The target is the nucleoside diphosphate kinase regulator.

Target sequence: MQEKTRARRKPNIRIGASDHSKLIAFANAMAERNPDVSEELLLELDRARVVADGSIPDDVARMGSAVTFKPDTGEAKTVTLVFPGDADIAQGKISILTPIGTALIGLSPGQSISWTARDGRTHELEVLDVRKPGAPAPAETSALAAASDRA

Starting minibinder: NLYSDEMVEILAEGYDVARNSDNPALRLLASYLFREVLPERVRRRFRRRFGRGVDEVEDEEEVEEFAELLTEEEAPAQLALVLARHRAARRAQ

Computed backbone of the complex, before any changes:
């Protein structure tokens, strides 16, 4: 019996070993200033499936990926998954700590997943596209990188 | 405490920049911070400073969708970033 199809809590993220270590260091560094955020991040990292960095395929969302997804209630959006200190709403960079960011990690195009919004409501999303993390300027073809090139 | 006098001034300046931005994400960030994040004491201070314009909300549904893209703790930091970029742009003139 598959527990994943009937789970009531957030999916465990799959994260590369180097990103896992960086996020732990980030959580520890913010513990004094933002203890609640630090504790939440450490809880998510404790649940994470840590894998070797090279074992994550290019079309699987990971830290730094540009992900295009379609929520069940709205229009498709493109976001870049970043570490908590690098969030930048103006550039579409969202933190892994957000419910959307946590839900997207580990997904690839064509996959759908249920996620729970901050208000307790359950929604679904479908991943439409994943662009691997790359050099900021030349290799990235995400909607955000393309917009940056035109500005 | 997160809402020291210095932080409130940074947030107020960043809020004013964001709410007047051509970028709709920044206008939503400003609306979200004012409506959902600021304590009532700070909201009263914003009303005194900016007037009734702070109570005008575009689309509650859009603000609710926007709220899922950041944590509540990130909203003040995002406004501080908006202000820092605005100040840097003015120095480059």
């Amino acid at each position: 019996m598959q527990e994943k199809t009937r789970a009531r809590r957030k999916p465990n993220i799959r994260i590369g070993a180097s990103d896992h270590s960086k996020l732990i260091a980030f959580a520890n560094a913010m513990a004094e200033r933002n203890p609640d955020v630090s504790e939440e991040l450490l809880l998510e990292l404790d649940r994470a499936r840590v894998v070797a960095d090279g074992s994550i395929p290019d079309d699987v969302a990971r830290m730094g990926s540009a992900v295009t997804f379609k929520p069940d209630t709205g229009e498709a959006k493109t976001v870049t998954l970043v570490f908590p200190g690098d969030a930048d709403i103006a550039q579409g960079k969202i933190s892994i700590l957000t419910p959307i960011g946590t839900a997207l990690i580990g997904l690839s195009p064509g996959q759908s997943i249920s996620w729970t919004a901050r208000d307790g409501r359950t929604h679904e999303l479908e991943v439409l596209d994943v662009r691997k993390p790359g050099a900021p300027a030349p290799a990235e073809t995400s909607a955000l990188a393309a917009a940056s090139d035109r500005a | 405490n997160l809402y020291s006098d210095e932080m409130v001034e940074i947030l107020a300046e960043g809020y004013d920049v964001a709410r007047n931005s051509d970028n709709p994400a920044l206008r939503l960030l400003a609306s979200y911070l004012f409506r959902e994040v600021l304590p009532e004491r700070v909201r009263r201070r914003f009303r005194r400073r900016f007037g009734r314009g702070v109570d005008e909300v575009e689309d509650e549904e859009e603000v609710e969708e926007f709220a899922e893209l950041l944590t509540e703790e990130e909203a003040p930091a995002q406004l501080a970033l908006v202000l820092a970029r605005h100040r840097a742009a003015r120095r480059a003139q």

All structures and binding effects described here are computed predictions, not experimental measurements.

## Trial 1: E68V/E72K/E74R

With E68V/E72K/E74R, the binder is predicted to fall far short of its parent, the starting design. In the parent, binder Glu68 rests against target Trp115 and Ala117 and hydrogen-bonds to the backbone of Arg118, while binder Glu72 and Glu74 make little or no contact. Valine cannot form that side-chain bond, and the other swaps reverse two charges. The variant has no reliable pose, so the cause remains open.

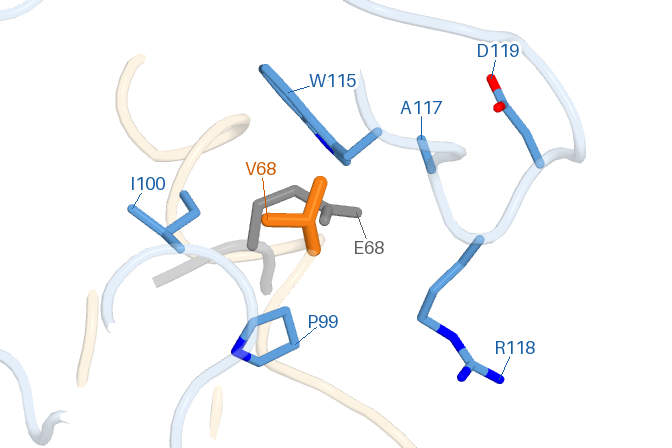
E68V near target Trp115, Ala117 and Arg118, with the old side chain gray, the new one orange and target residues blue. Here and below, any dashes link polar atoms that lie close in one sampled model; a bond that most other predictions lack is treated as absent in the text.

## Trial 2: F66I/A67Q/Q78L

In the F66I/A67Q/Q78L variant, predicted recognition of the target is much poorer, and no convincing complex emerges. The parent's Phe66 lies against target Ile89, and its Ala67 backbone hydrogen-bonds to target Arg118. Its Gln78 bonds to the target backbone at Ala87 and Ile89. Leucine's nonpolar side chain cannot do this, a plausible cost, although any of the swaps could contribute.

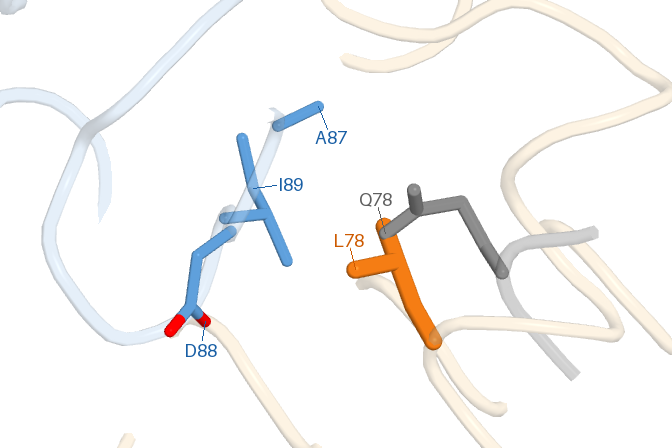
Q78L beside target Ala87, Asp88 and Ile89.

## Trial 3: E73S/E74Q

The E73S/E74Q variant's affinity is expected to sink far below the parent's. Binder Glu73 originally leans on target Val37, while binder Glu74 only grazes target Ala87, Ser95 and Thr98. The variant loses two negative charges and cannot be placed with confidence. Such light contacts do not explain so large a drop.

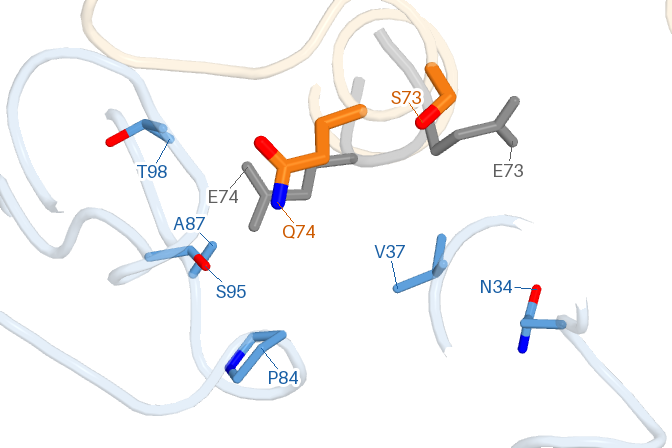
E73S/E74Q with target Val37, Ala87, Ser95 and Thr98.

## Trial 4: Y32W/E73S/E74I

Modelled with Y32W/E73S/E74I, the binder greatly underperforms the parent and finds no dependable pose. Binder Tyr32, which just brushes target Arg118, becomes bulkier, and the same two glutamates disappear. Every variant that replaces binder Glu74 has fared badly, hinting that its charge matters, but none changes it alone.

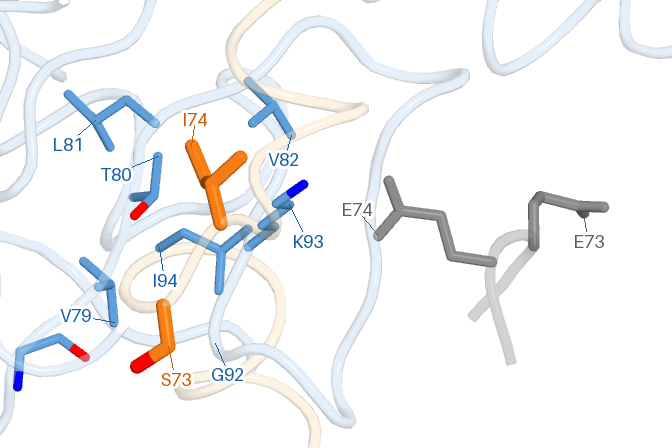
E73S/E74I laid onto the parent's pose, with target Val79, Leu81 and Ile94 among the residues drawn.

## Trial 5: E65I

In the E65I variant, predicted recognition is better, and this design becomes the parent. Binder Glu65, in helix 4, hardly reaches target Thr73 and Lys77, whereas isoleucine nestles against target Pro71, Lys77 and Trp115. The two rings and lysine's hydrocarbon stem likely offer a good surface for a nonpolar side chain. Nearby, binder Glu62 gains a salt bridge to target Lys77, and binder Glu68 meets target Pro99.

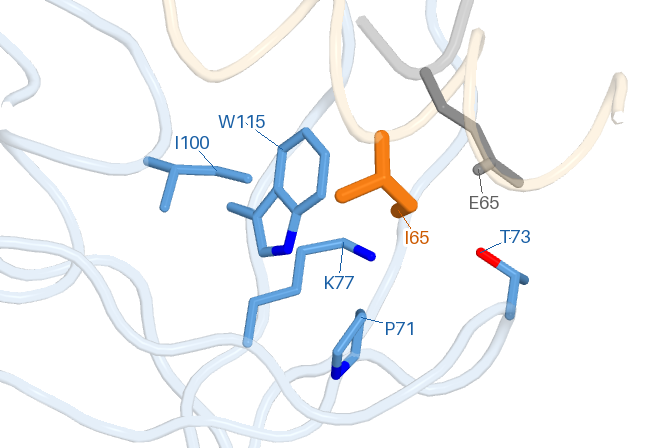
E65I among target Pro71, Thr73, Lys77 and Trp115.

## Trial 6: L69M/E72W/E73L

The L69M/E72W/E73L variant's computed affinity drops far below the parent's. Binder Leu69 sits against target Ile94 and Ile100, and methionine keeps both contacts while adding Lys77. The binder's new Trp72 and Leu73 find no stable partner, where the glutamates had skimmed target Arg118 and Asn34. Methionine's flexibility or the unpartnered hydrophobic groups may be costly, but this trial cannot separate them.

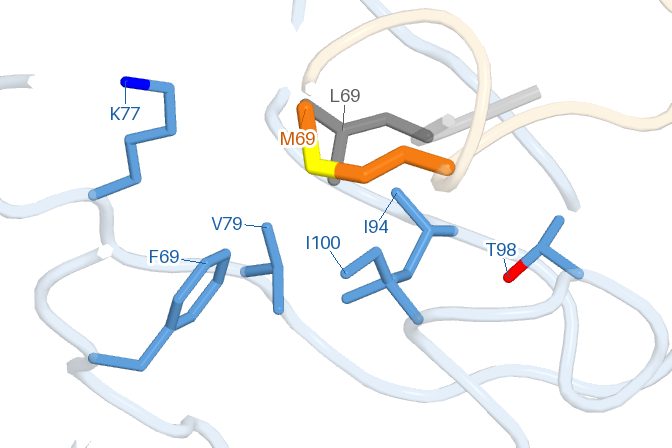
L69M with target Lys77, Ile94 and Ile100.

## Trial 7: R85Y

With R85Y alone, the binder is predicted to perform far worse than the parent. Binder Arg85, in helix 5, forms a salt bridge with target Asp88. Neutral tyrosine cannot replace that charge pairing, and the variant lacks a trustworthy pose. Because the swap stands alone, the loss traces to this position, probably through the missing bridge.

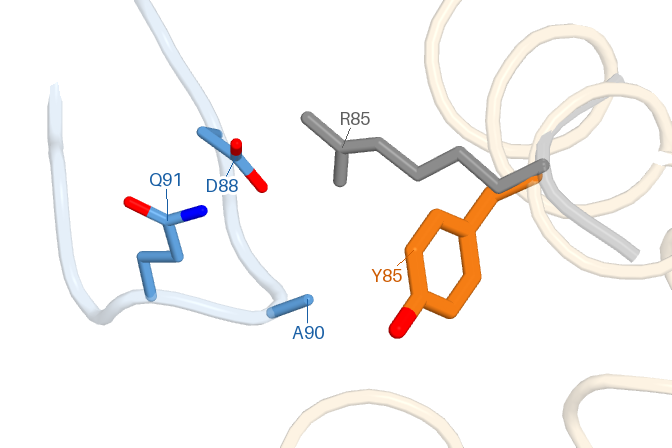
R85Y laid onto the parent's pose, near target Asp88, Ala90 and Gln91.

## Trial 8: E68G/E73H

Modelled recognition improves in the E68G/E73H variant, which becomes the parent. Binder Gly68 gives up glutamate's contacts with target Pro99, Trp115, Ala117 and Arg118, yet keeps a backbone-to-backbone hydrogen bond with Ile100. Binder His73 loses a faint contact with target Asn34, and binder Ile65 now reaches target His123. Glycine may let the backbone settle more comfortably, though its effect is not isolated.

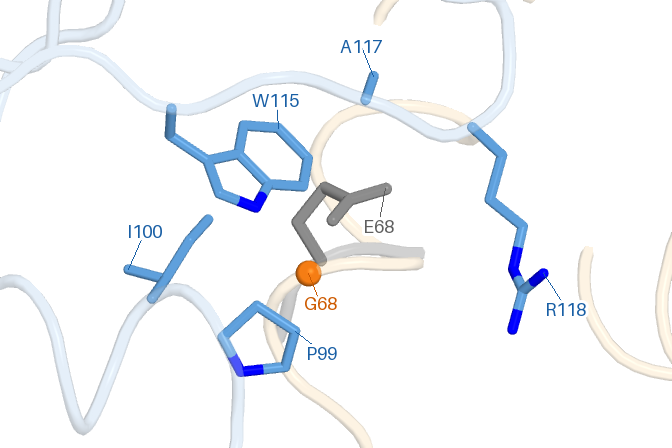
E68G near target Pro99, Ile100, Trp115 and Arg118.

## Trial 9: L69W/R85N

The L69W/R85N variant's predicted affinity falls steeply from the parent's. Binder Trp69 meets target Lys77 instead of leucine's partners Ile94 and Ile100, suggesting that it is too large for the site. Binder Asn85 scarcely reaches target Asp88, and the salt bridge is gone. The binder also shifts, and its Ile65 leaves target Lys77 and Trp115. Either swap could be responsible.

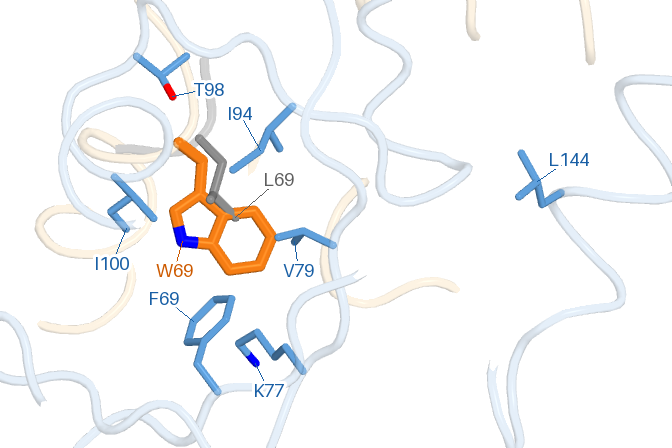
L69W with target Lys77, Ile94 and Ile100.

## Trial 10: F66M/L70I/H73E

With F66M/L70I/H73E, the binder is predicted to outperform the parent, and all three swaps carry forward. Binder positions 66 and 70 press against target Ile89 both before and after, and the restored Glu73 grazes target Asn34. The binder's Gly68 backbone gains a hydrogen bond to target Thr98, while its Ile65 and Thr71 lose target His123 and Leu97, respectively. A better fit around Ile89 is plausible, but no single swap can be credited.

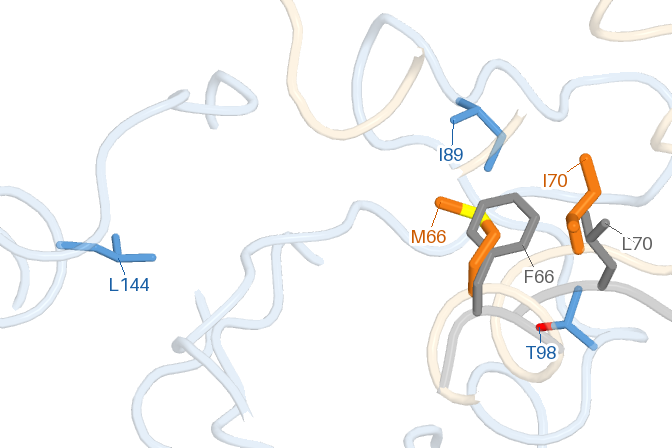
F66M/L70I with target Ile89, Thr98 and Leu144.

## Trial 11: I65E

In the I65E variant, computed recognition is poorer. Glutamate trades isoleucine's packing against target Pro71 and Lys77 for a hydrogen bond to Thr73 and a salt bridge to Lys77. Meanwhile, binder Glu61 and Glu62 lose their packing and salt bridge with those same two partners. The new polar contacts thus seem to displace existing ones while sacrificing nonpolar burial.

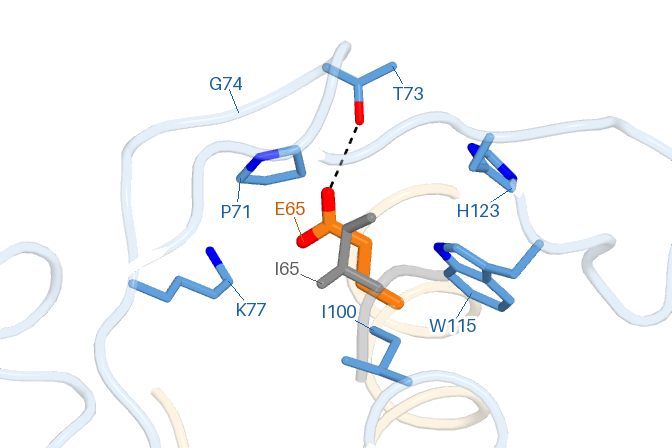
I65E among target Pro71, Thr73 and Lys77.

## Trial 12: E62Q/I70E/L81R

The E62Q/I70E/L81R variant's affinity is expected to lie far below the parent's. Binder Gln62 reduces the salt bridge with target Lys77 to a hydrogen bond, and binder Glu70 only skims the hydrophobic target Ile89. Binder Arg81 bonds to the backbone of target Ala87, which leucine hardly reached, but binder Gln78 loses its own bond there. The bond from binder Gly68 to target Thr98 also disappears, so several losses may add up.

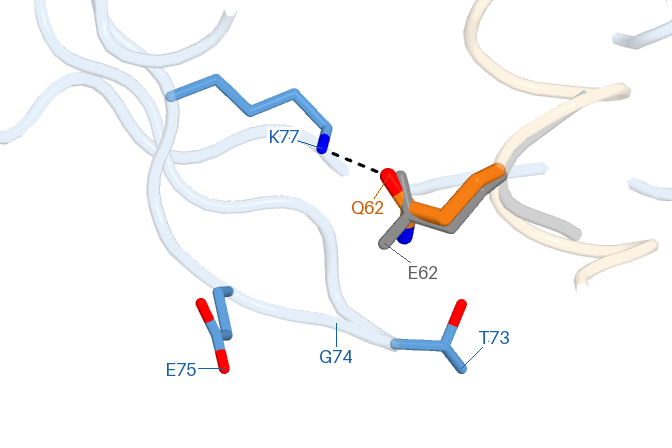
E62Q near target Thr73, Glu75 and Lys77.

## Trial 13: E36A/M66F/E72D

Modelled with E36A/M66F/E72D, the binder performs much like the parent, which is retained. Binder Phe66 covers target Ile89 as methionine does. Binder Asp72 keeps the salt bridge that Glu72 now makes with target Arg118, and binder Ala36 newly brushes that arginine. Binder Ile65 regains target His123, while binder Gly68 loses its bond to target Thr98, suggesting that this bond is not essential.

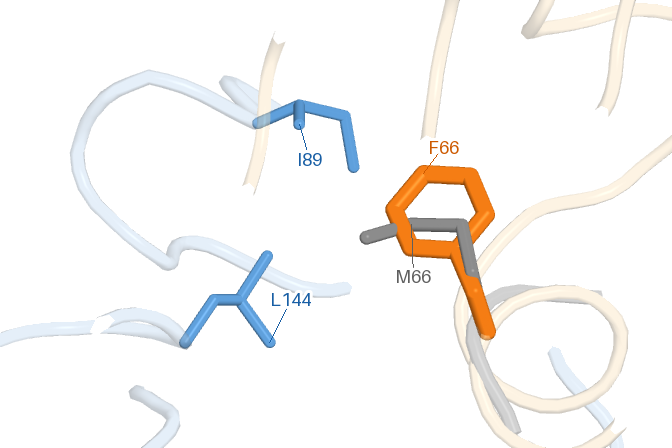
M66F with target Ile89 and Leu144.

## Trial 14: E72D

In the E72D variant, predicted recognition is about unchanged, and the parent stays. Binder Glu72 both lies along target Arg118 and forms a salt bridge with it. The shorter aspartate keeps only the bridge, so the extra packing appears to add little.

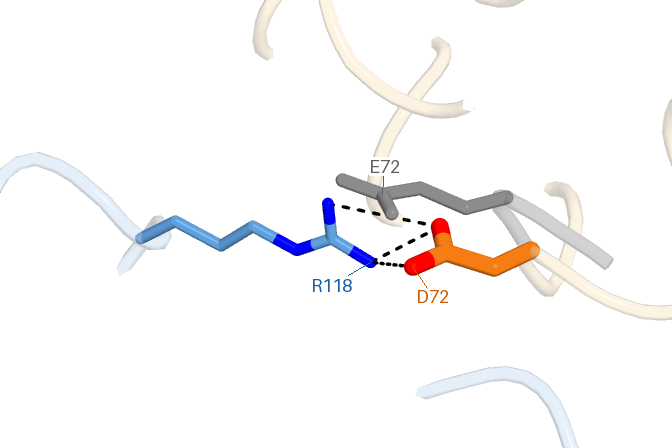
E72D beside target Arg118.

## Trial 15: M66A

The M66A variant's computed affinity sinks below the parent's. Alanine loses methionine's contact with target Ile89, and renewed contact between binder Ile65 and target His123 does not make up for it. Binder position 66 seems to need a hydrophobic side chain long enough to reach the target.

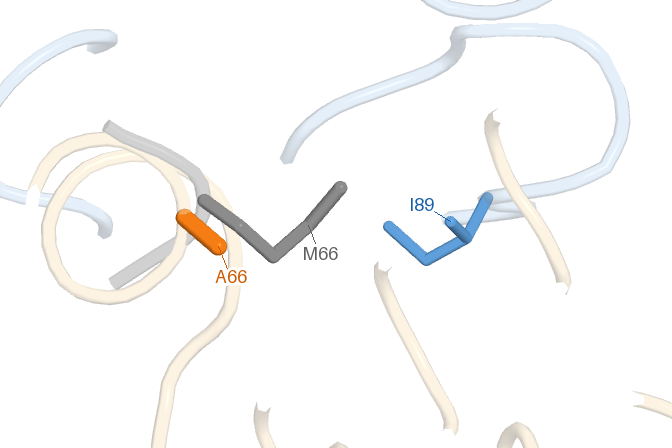
M66A beside target Ile89.

## What the predictions favor

The best design comes from trial 10 and is predicted to bind far better than the start, with a confidently modelled interface. Its net swaps are E65I/F66M/E68G/L70I.

Final sequence: NLYSDEMVEILAEGYDVARNSDNPALRLLASYLFREVLPERVRRRFRRRFGRGVDEVEDEEEVEIMAGLITEEEAPAQLALVLARHRAARRAQ

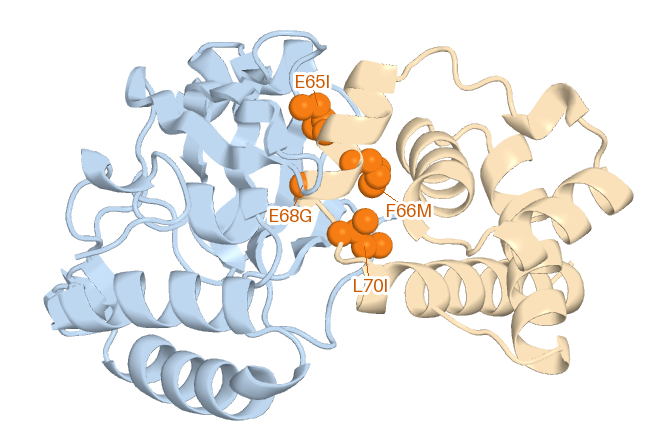
The final complex, with the target pale blue, the binder pale orange and side chains that differ from the start as orange spheres.

The predictions favor a hydrophobic center on and just after binder helix 4. Ile65 meets target Pro71 and Lys77, binder Leu69 meets target Ile94 and Ile100, and binder Met66 (or phenylalanine) and Ile70 cover target Ile89. Glycine suits binder position 68, where the backbone bonds to target Thr98 and Ile100.

Around this center, the favored binder matches polar partners. Its Glu62 pairs with target Lys77, its Glu72 (or aspartate) with target Arg118, and its Arg85 with target Asp88, while its Gln78 bonds to the target backbone at Ala87 and Ile89.

Single swaps in the binder argue against glutamate at 65, alanine at 66 and especially tyrosine at 85. Combined swaps counsel, less firmly, against a bulky ring at 69, a charge at 70, and replacing Glu74 or Gln78.